Interviewer: The target is a polymerase beta nucleotidyltransferase domain-containing protein from Oscillospiraceae: MDKNEVLSLAKKYAADVRESLNVQSVILYGSQAKGNPTENSDIDIAVIVDDVSGDYLDSVALLWKLSRKVNADIEPILLTAADSDSGFLHTVRETGIAV

The starting antibody Fv is: VH: EVQLVESGGGLVQPGGSLRLSCAASGFTLSGFAMNWVRQAPGKGLEWVGEIKDALDGGTTHYAESVKGRFTISRDDSKNSLYLQMNSLKTEDTAVYYCARLVDSSRFRKYFENLDDPWGQGTTVTVSS VL: DIVMTQTPLSLSVTPGQPASISCKSSQSLLDKDGYNELNWVLQKPGQSPQRLIYEASNRLSGVPDRFSGSGSGTDFTLKISRVEAEDVGVYYCMQSLTRLTFGQGTKLEIK

Structure prediction before any mutation:
């Protein structure tokens, strides 16, 4: 899958997520964002929200539900304000592509 | 808080039928694989069957001991799981639990925050 | 079906002493990503079961660090470094690789 196809899928996913959750940002990260994917690379997408109402796993299950509607290679991760000082979120923001 | 509450247990004669319910609150049941597990008096836990989440096709699988007699279904509008038990045998006498036992491949990054709910169980007695 | 075999089936332990429970599966529990789909479940007297350990060695939230799981493939162990009165109950290993199957249970009692 070429980089334009990946970006198009990531944008479609972000749109679906924004219809269902109140998000700060949606970021394509990992090898697809860095431009060094292998044949078996997933499409790594971070969904950053301020807070999660109700069961935390419900929001995670929703992100996976939406990924299957768009493309089965999408691997979502849910990040919150509690992750704001983490090295991982910093890396995602520095190396990823906002969509 | 997430919660599962089973109901519908009771006394039934061999060959009879019974329908168990499991009401979920605090989460959307259809987003998860759900399981029925039973425990005969003085015995260990025995898996009865599962229903996959709706996007994995909502397919069901059963233990060989109940296959063809038991049916698992889900009603998303009521956020409820059901176990229809037909052709009941005395060996089916047990406490029946419903449980959300999440797929670790999708949820492992969040397991430290996991509330892994089991219901309190409902008792089925099959006796003449 | 994957058969799960626990040993011992019963343990009687002096408080403060360690306990160890073995679980063997009839086939490897490694999934396609290399994680062991082995869980430990505790049923305390009069209570519903609760999961303690997932992926062979990871404790769920609220599980004391005196509980530790180890092993890979077909051979797994649950250890309790210092048994306390609240640890009494029946311990089950449970595989989650394909369908669920449980070991026979190990009843832990205090001497």

Designer: Every structure here is predicted, and every binding outcome comes from scoring those models rather than from measurement.

Interviewer: Numbering each chain sequentially, take heavy R106G. Arg106, in CDR-H3, rests against target Trp64, near the like charge of target Arg68. What happens?

Designer: It is predicted to impair binding severely, so the starting design stays the current lead. No reliable pose emerges. Losing the tryptophan contact and loosening the loop probably outweigh any relief from repulsion.

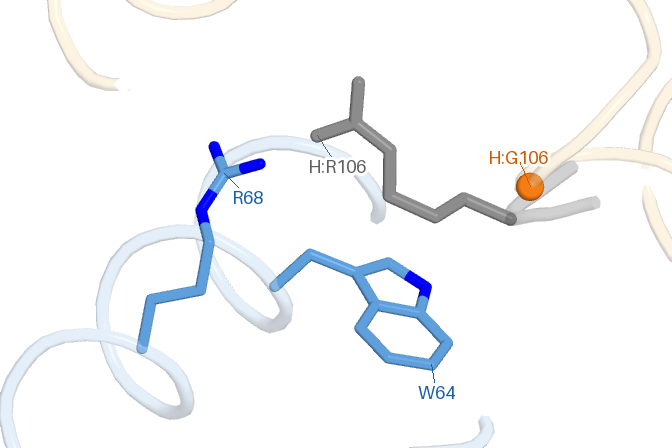
Heavy R106G beside target Trp64 and Arg68, with the old side chain gray, the new residue orange and the target's residues blue. In every panel, a dashed line is a polar contact in that particular model; some don't hold up in repeat predictions, and the text doesn't count them.

Interviewer: Heavy Arg100, also in CDR-H3, forms a salt bridge with target Asp55. How does R100S fare?

Designer: It is far inferior by the score, and its placement is uncertain. Serine presumably lacks both the charge and the reach to hold that aspartate.

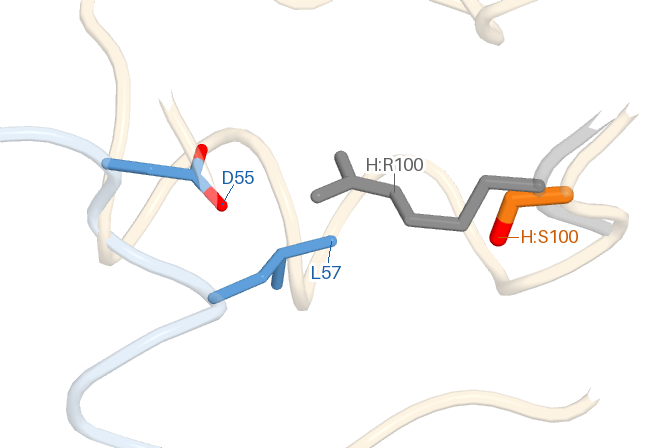
Heavy R100S, laid onto the earlier pose, with target Asp55 and Leu57.

Interviewer: Heavy Asn113, in the same loop, has no consistent target contact. What about N113Y?

Designer: This mutation is predicted to improve binding, and the variant becomes the current lead. Tyr113 lies against target Tyr56. The added aromatic contact likely accounts for the gain, even though heavy Asp56 loses its salt bridge to target Arg68.

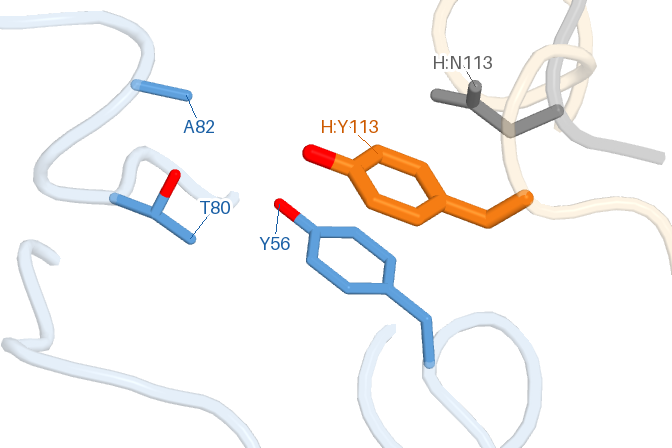
Heavy N113Y with target Tyr56, Thr80 and Ala82.

Interviewer: And heavy Y113Q, exchanging that ring on target Tyr56 for an amide?

Designer: By the score it is inferior, so tyrosine stays. Glutamine finds no steady partner, and heavy Phe27, Phe32 and Leu55 lose contacts, although the heavy Asp56 salt bridge returns. With both amides behind tyrosine, the position seems to prefer a broad ring.

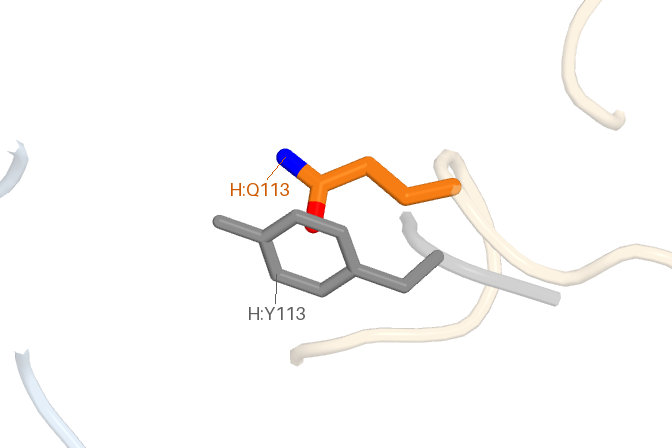
Heavy Y113Q, with the old binder laid onto the new pose and no target residue near enough to draw.

Interviewer: Heavy R100K puts a different positive residue opposite target Asp55, the arginine's salt-bridge partner. What is the result?

Designer: Binding is predicted to be greatly impaired, with no dependable pose. Charge alone appears insufficient; arginine's longer reach and ability to donate paired hydrogen bonds may matter.

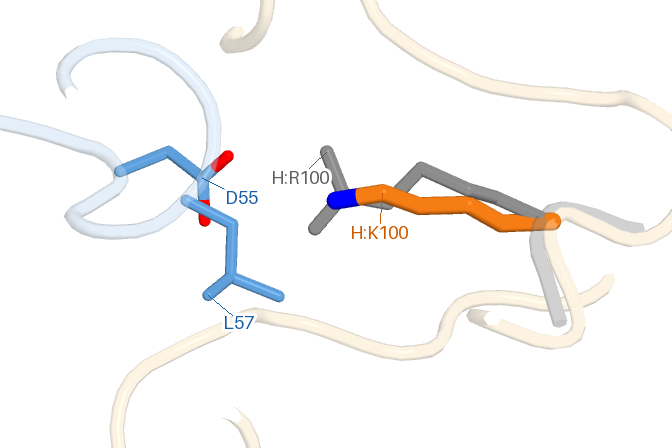
Heavy R100K, overlaid on the earlier pose, near target Asp55 and Leu57.

Interviewer: Heavy Tyr110, in CDR-H3, nestles against target Tyr56, Val60 and Leu78 and hydrogen-bonds to the Leu78 backbone. What does Y110W do?

Designer: That variant is far inferior to the current lead by the score and cannot be placed with confidence. Tryptophan may be too bulky for this spot between a target helix and strand.

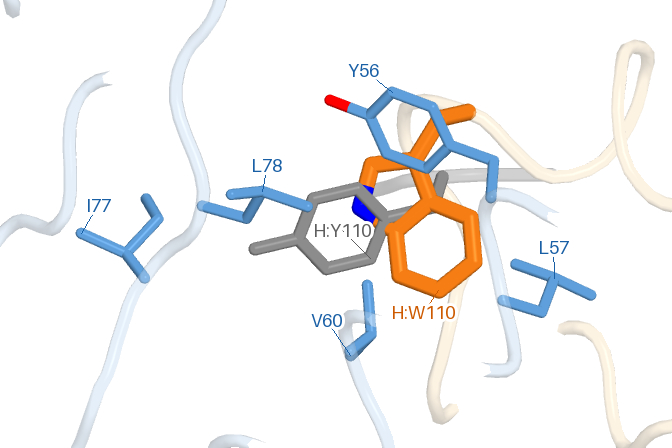
Heavy Y110W, laid onto the earlier pose, among target Tyr56, Leu57, Val60, Ile77 and Leu78.

Interviewer: What about heavy R106T, where the arginine leans on target Trp64?

Designer: It is predicted to impair binding sharply. Threonine still touches Trp64, and the heavy Asp56 salt bridge reappears, but heavy Leu55 leaves target Trp64 and heavy Phe107 leaves target Ala61. A short, branched side chain may support the surrounding packing poorly.

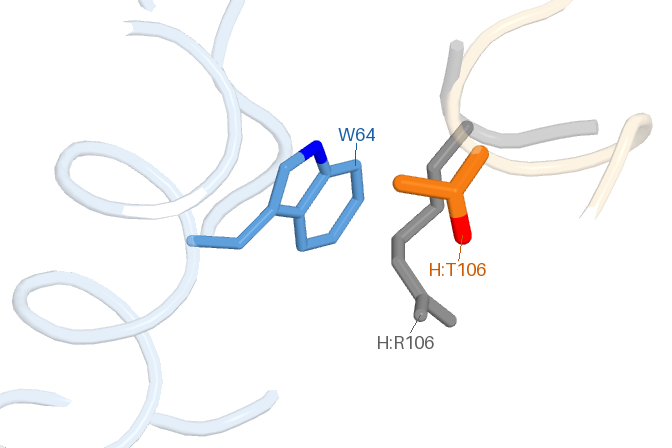
Heavy R106T next to target Trp64.

Interviewer: Heavy Lys109, in CDR-H3, sits against Ile77 on a target strand. How does K109R compare?

Designer: It is superior by the score and joins N113Y in the current lead. Arg109 only grazes target Ile77 and Leu79, so the contacts do not explain the gain.

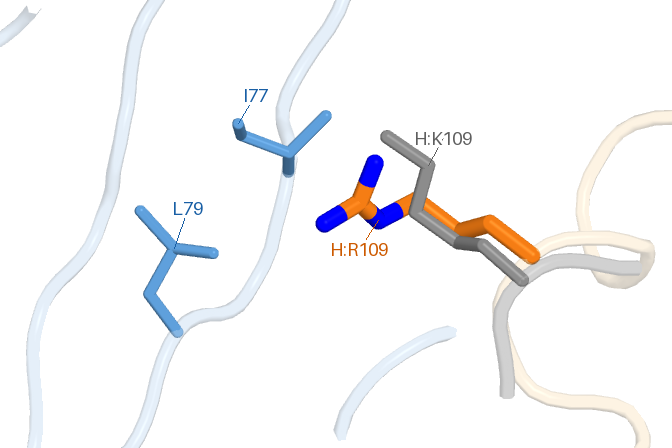
Heavy K109R with target Ile77 and Leu79.

Interviewer: Nearby, heavy Phe107 covers Leu57, Val60 and Ala61 on the target helix. What follows from F107P?

Designer: A large impairment of binding is predicted, and no convincing pose remains. Proline removes the aromatic ring from a hydrophobic patch and restricts the backbone; either could be responsible.

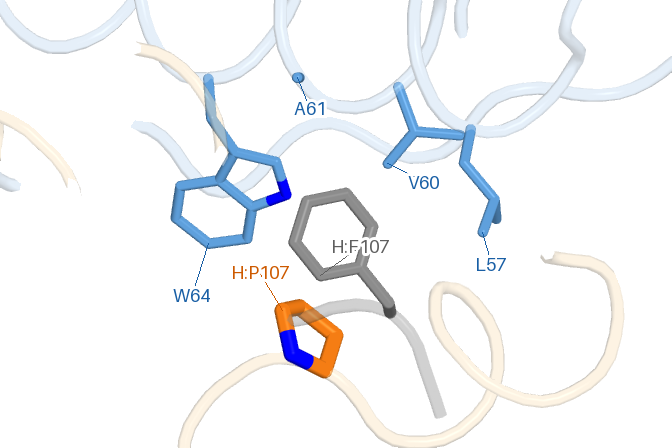
Heavy F107P, overlaid on the earlier pose, with target Leu57, Val60, Ala61 and Trp64.

Interviewer: Heavy Leu114, late in CDR-H3, just brushes target Leu57 in the current lead. And L114D?

Designer: The score rates it far inferior, and its pose is unresolved. So light a contact hardly explains that. Perhaps a charge is costly beside target Leu57 and the acidic Asp55, or the leucine helps shape its own loop.

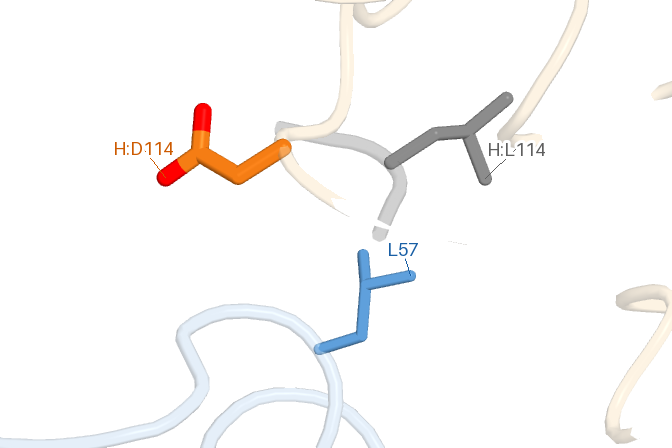
Heavy L114D, laid onto the earlier pose, beside target Leu57.

Interviewer: Heavy R106M puts a long, neutral side chain where arginine touches target Trp64, close to target Arg68. How does it do?

Designer: It is predicted to impair binding substantially. Methionine keeps the Trp64 contact, but heavy Phe27, Leu55 and Val102 lose theirs with target Asp58, Trp64 and Leu57, respectively. Merely reaching the tryptophan seems not to be enough.

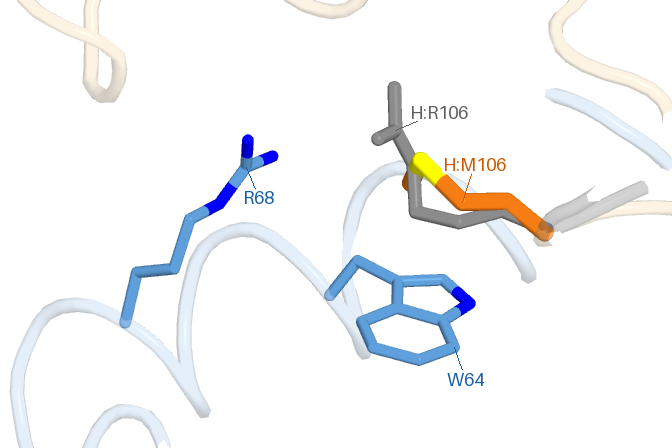
Heavy R106M with target Trp64 and Arg68.

Interviewer: Heavy Y110L replaces the ring that meets target Tyr56, Val60 and Leu78 with an aliphatic side chain. Where does it rank?

Designer: It is far inferior by the score, with no trustworthy pose. Leucine offers neither a flat ring nor a side-chain hydrogen bond to the target Leu78 backbone, and either may be needed.

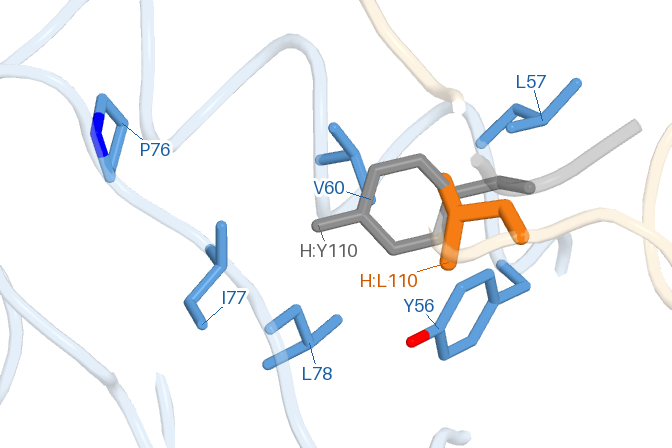
Heavy Y110L with target Tyr56, Leu57, Val60, Pro76, Ile77 and Leu78.

Interviewer: In CDR-H1, heavy Phe27 rests on target Asp58. What does F27R bring?

Designer: It is predicted to impair binding greatly. Yet Arg27 forms a salt bridge with target Asp55, while heavy Arg100 and Asp56 gain bridges to target Asp58 and Arg68, respectively. Heavy Val2 leaves target Asp55, but the contacts offer no clear explanation. Possibly phenylalanine helps hold CDR-H1 in shape.

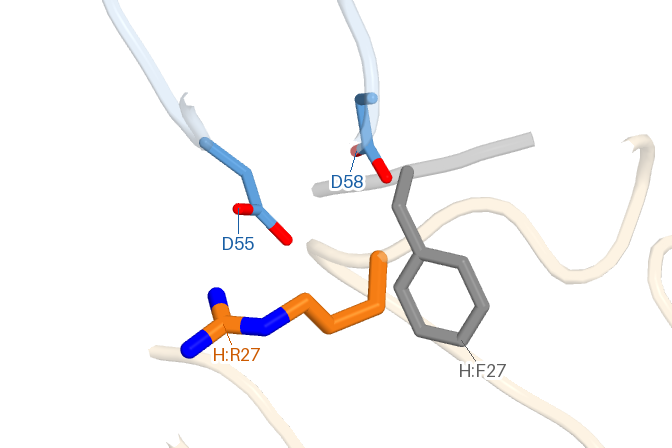
Heavy F27R beside target Asp55 and Asp58.

Interviewer: Consider heavy Y110H. The tyrosine touches target Tyr56, Val60 and Leu78 and bonds to that leucine's backbone. What is the prediction?

Designer: The variant is superior by the score and becomes the current lead. His110 keeps that hydrogen bond and lies against target Tyr56, Val60 and Ile77. Heavy Arg106 gains a backbone hydrogen bond to target Trp64, and heavy Arg109 hydrogen-bonds to target Tyr29, though heavy Val102 and Phe107 leave target Leu57. A compact polar ring may let the loop settle more favorably.

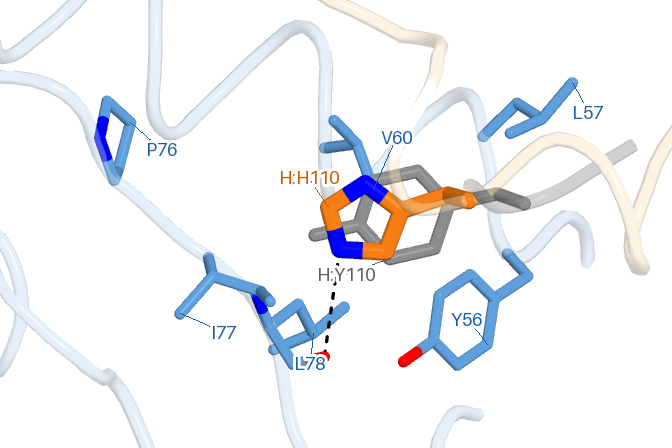
Heavy Y110H with target Tyr56, Leu57, Val60, Pro76, Ile77 and Leu78.

Interviewer: Heavy Arg106 now meets target Trp64 through both packing and a backbone hydrogen bond. How does R106K fare?

Designer: Predicted binding is severely impaired, so arginine stays. Lysine keeps both interactions but sits near the like charge of target Arg68, and heavy Leu55 loses target Trp64, as it does with threonine and methionine. Arginine's flat guanidinium group may suit this site in a way the alternatives cannot.

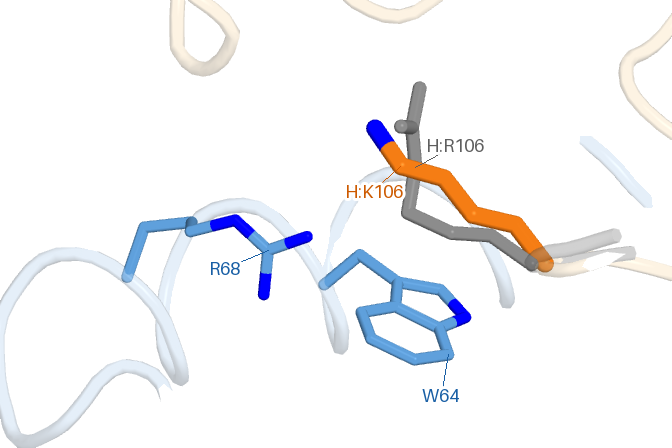
Heavy R106K with target Trp64 and Arg68.

Interviewer: Which variant is best overall?

Designer: Heavy K109R/Y110H/N113Y, which is far superior to the start by the score and has a confidently predicted interface: VH: EVQLVESGGGLVQPGGSLRLSCAASGFTLSGFAMNWVRQAPGKGLEWVGEIKDALDGGTTHYAESVKGRFTISRDDSKNSLYLQMNSLKTEDTAVYYCARLVDSSRFRRHFEYLDDPWGQGTTVTVSS VL: DIVMTQTPLSLSVTPGQPASISCKSSQSLLDKDGYNELNWVLQKPGQSPQRLIYEASNRLSGVPDRFSGSGSGTDFTLKISRVEAEDVGVYYCMQSLTRLTFGQGTKLEIK

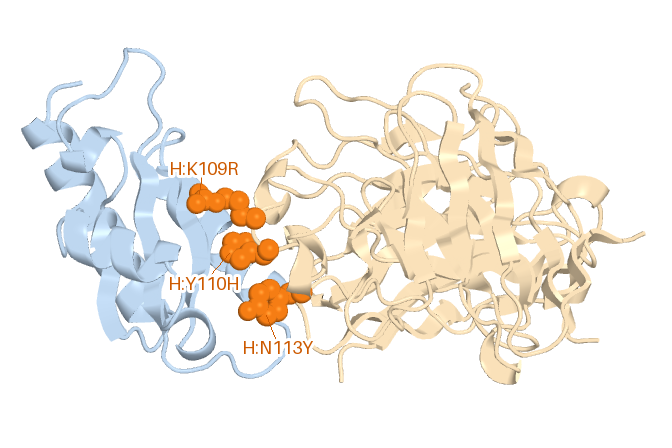
The whole final complex, with the target pale blue, the binder pale orange and the side chains of heavy K109R/Y110H/N113Y as orange spheres.

Interviewer: What does this target want from a binder?

Designer: The predictions favor a heavy-chain interface, led by CDR-H3, across the target helix from Tyr56 to Arg68 and the strand at Ile77 and Leu78. They favor arginine at heavy 100 for target Asp55, at heavy 106 for target Trp64, and at heavy 109 near target Tyr29 and Ile77; lysine is inferior at all three. Rings cover the hydrophobic surface: heavy Phe107 on target Val60 and Ala61, heavy Tyr113 on target Tyr56, and a small hydrogen-bonding ring, heavy His110, by the target Leu78 backbone.

On the heavy chain, the predictions argue against tryptophan or leucine at 110, proline at 107, aspartate at 114, and trading Phe27 for arginine, even when that adds salt bridges.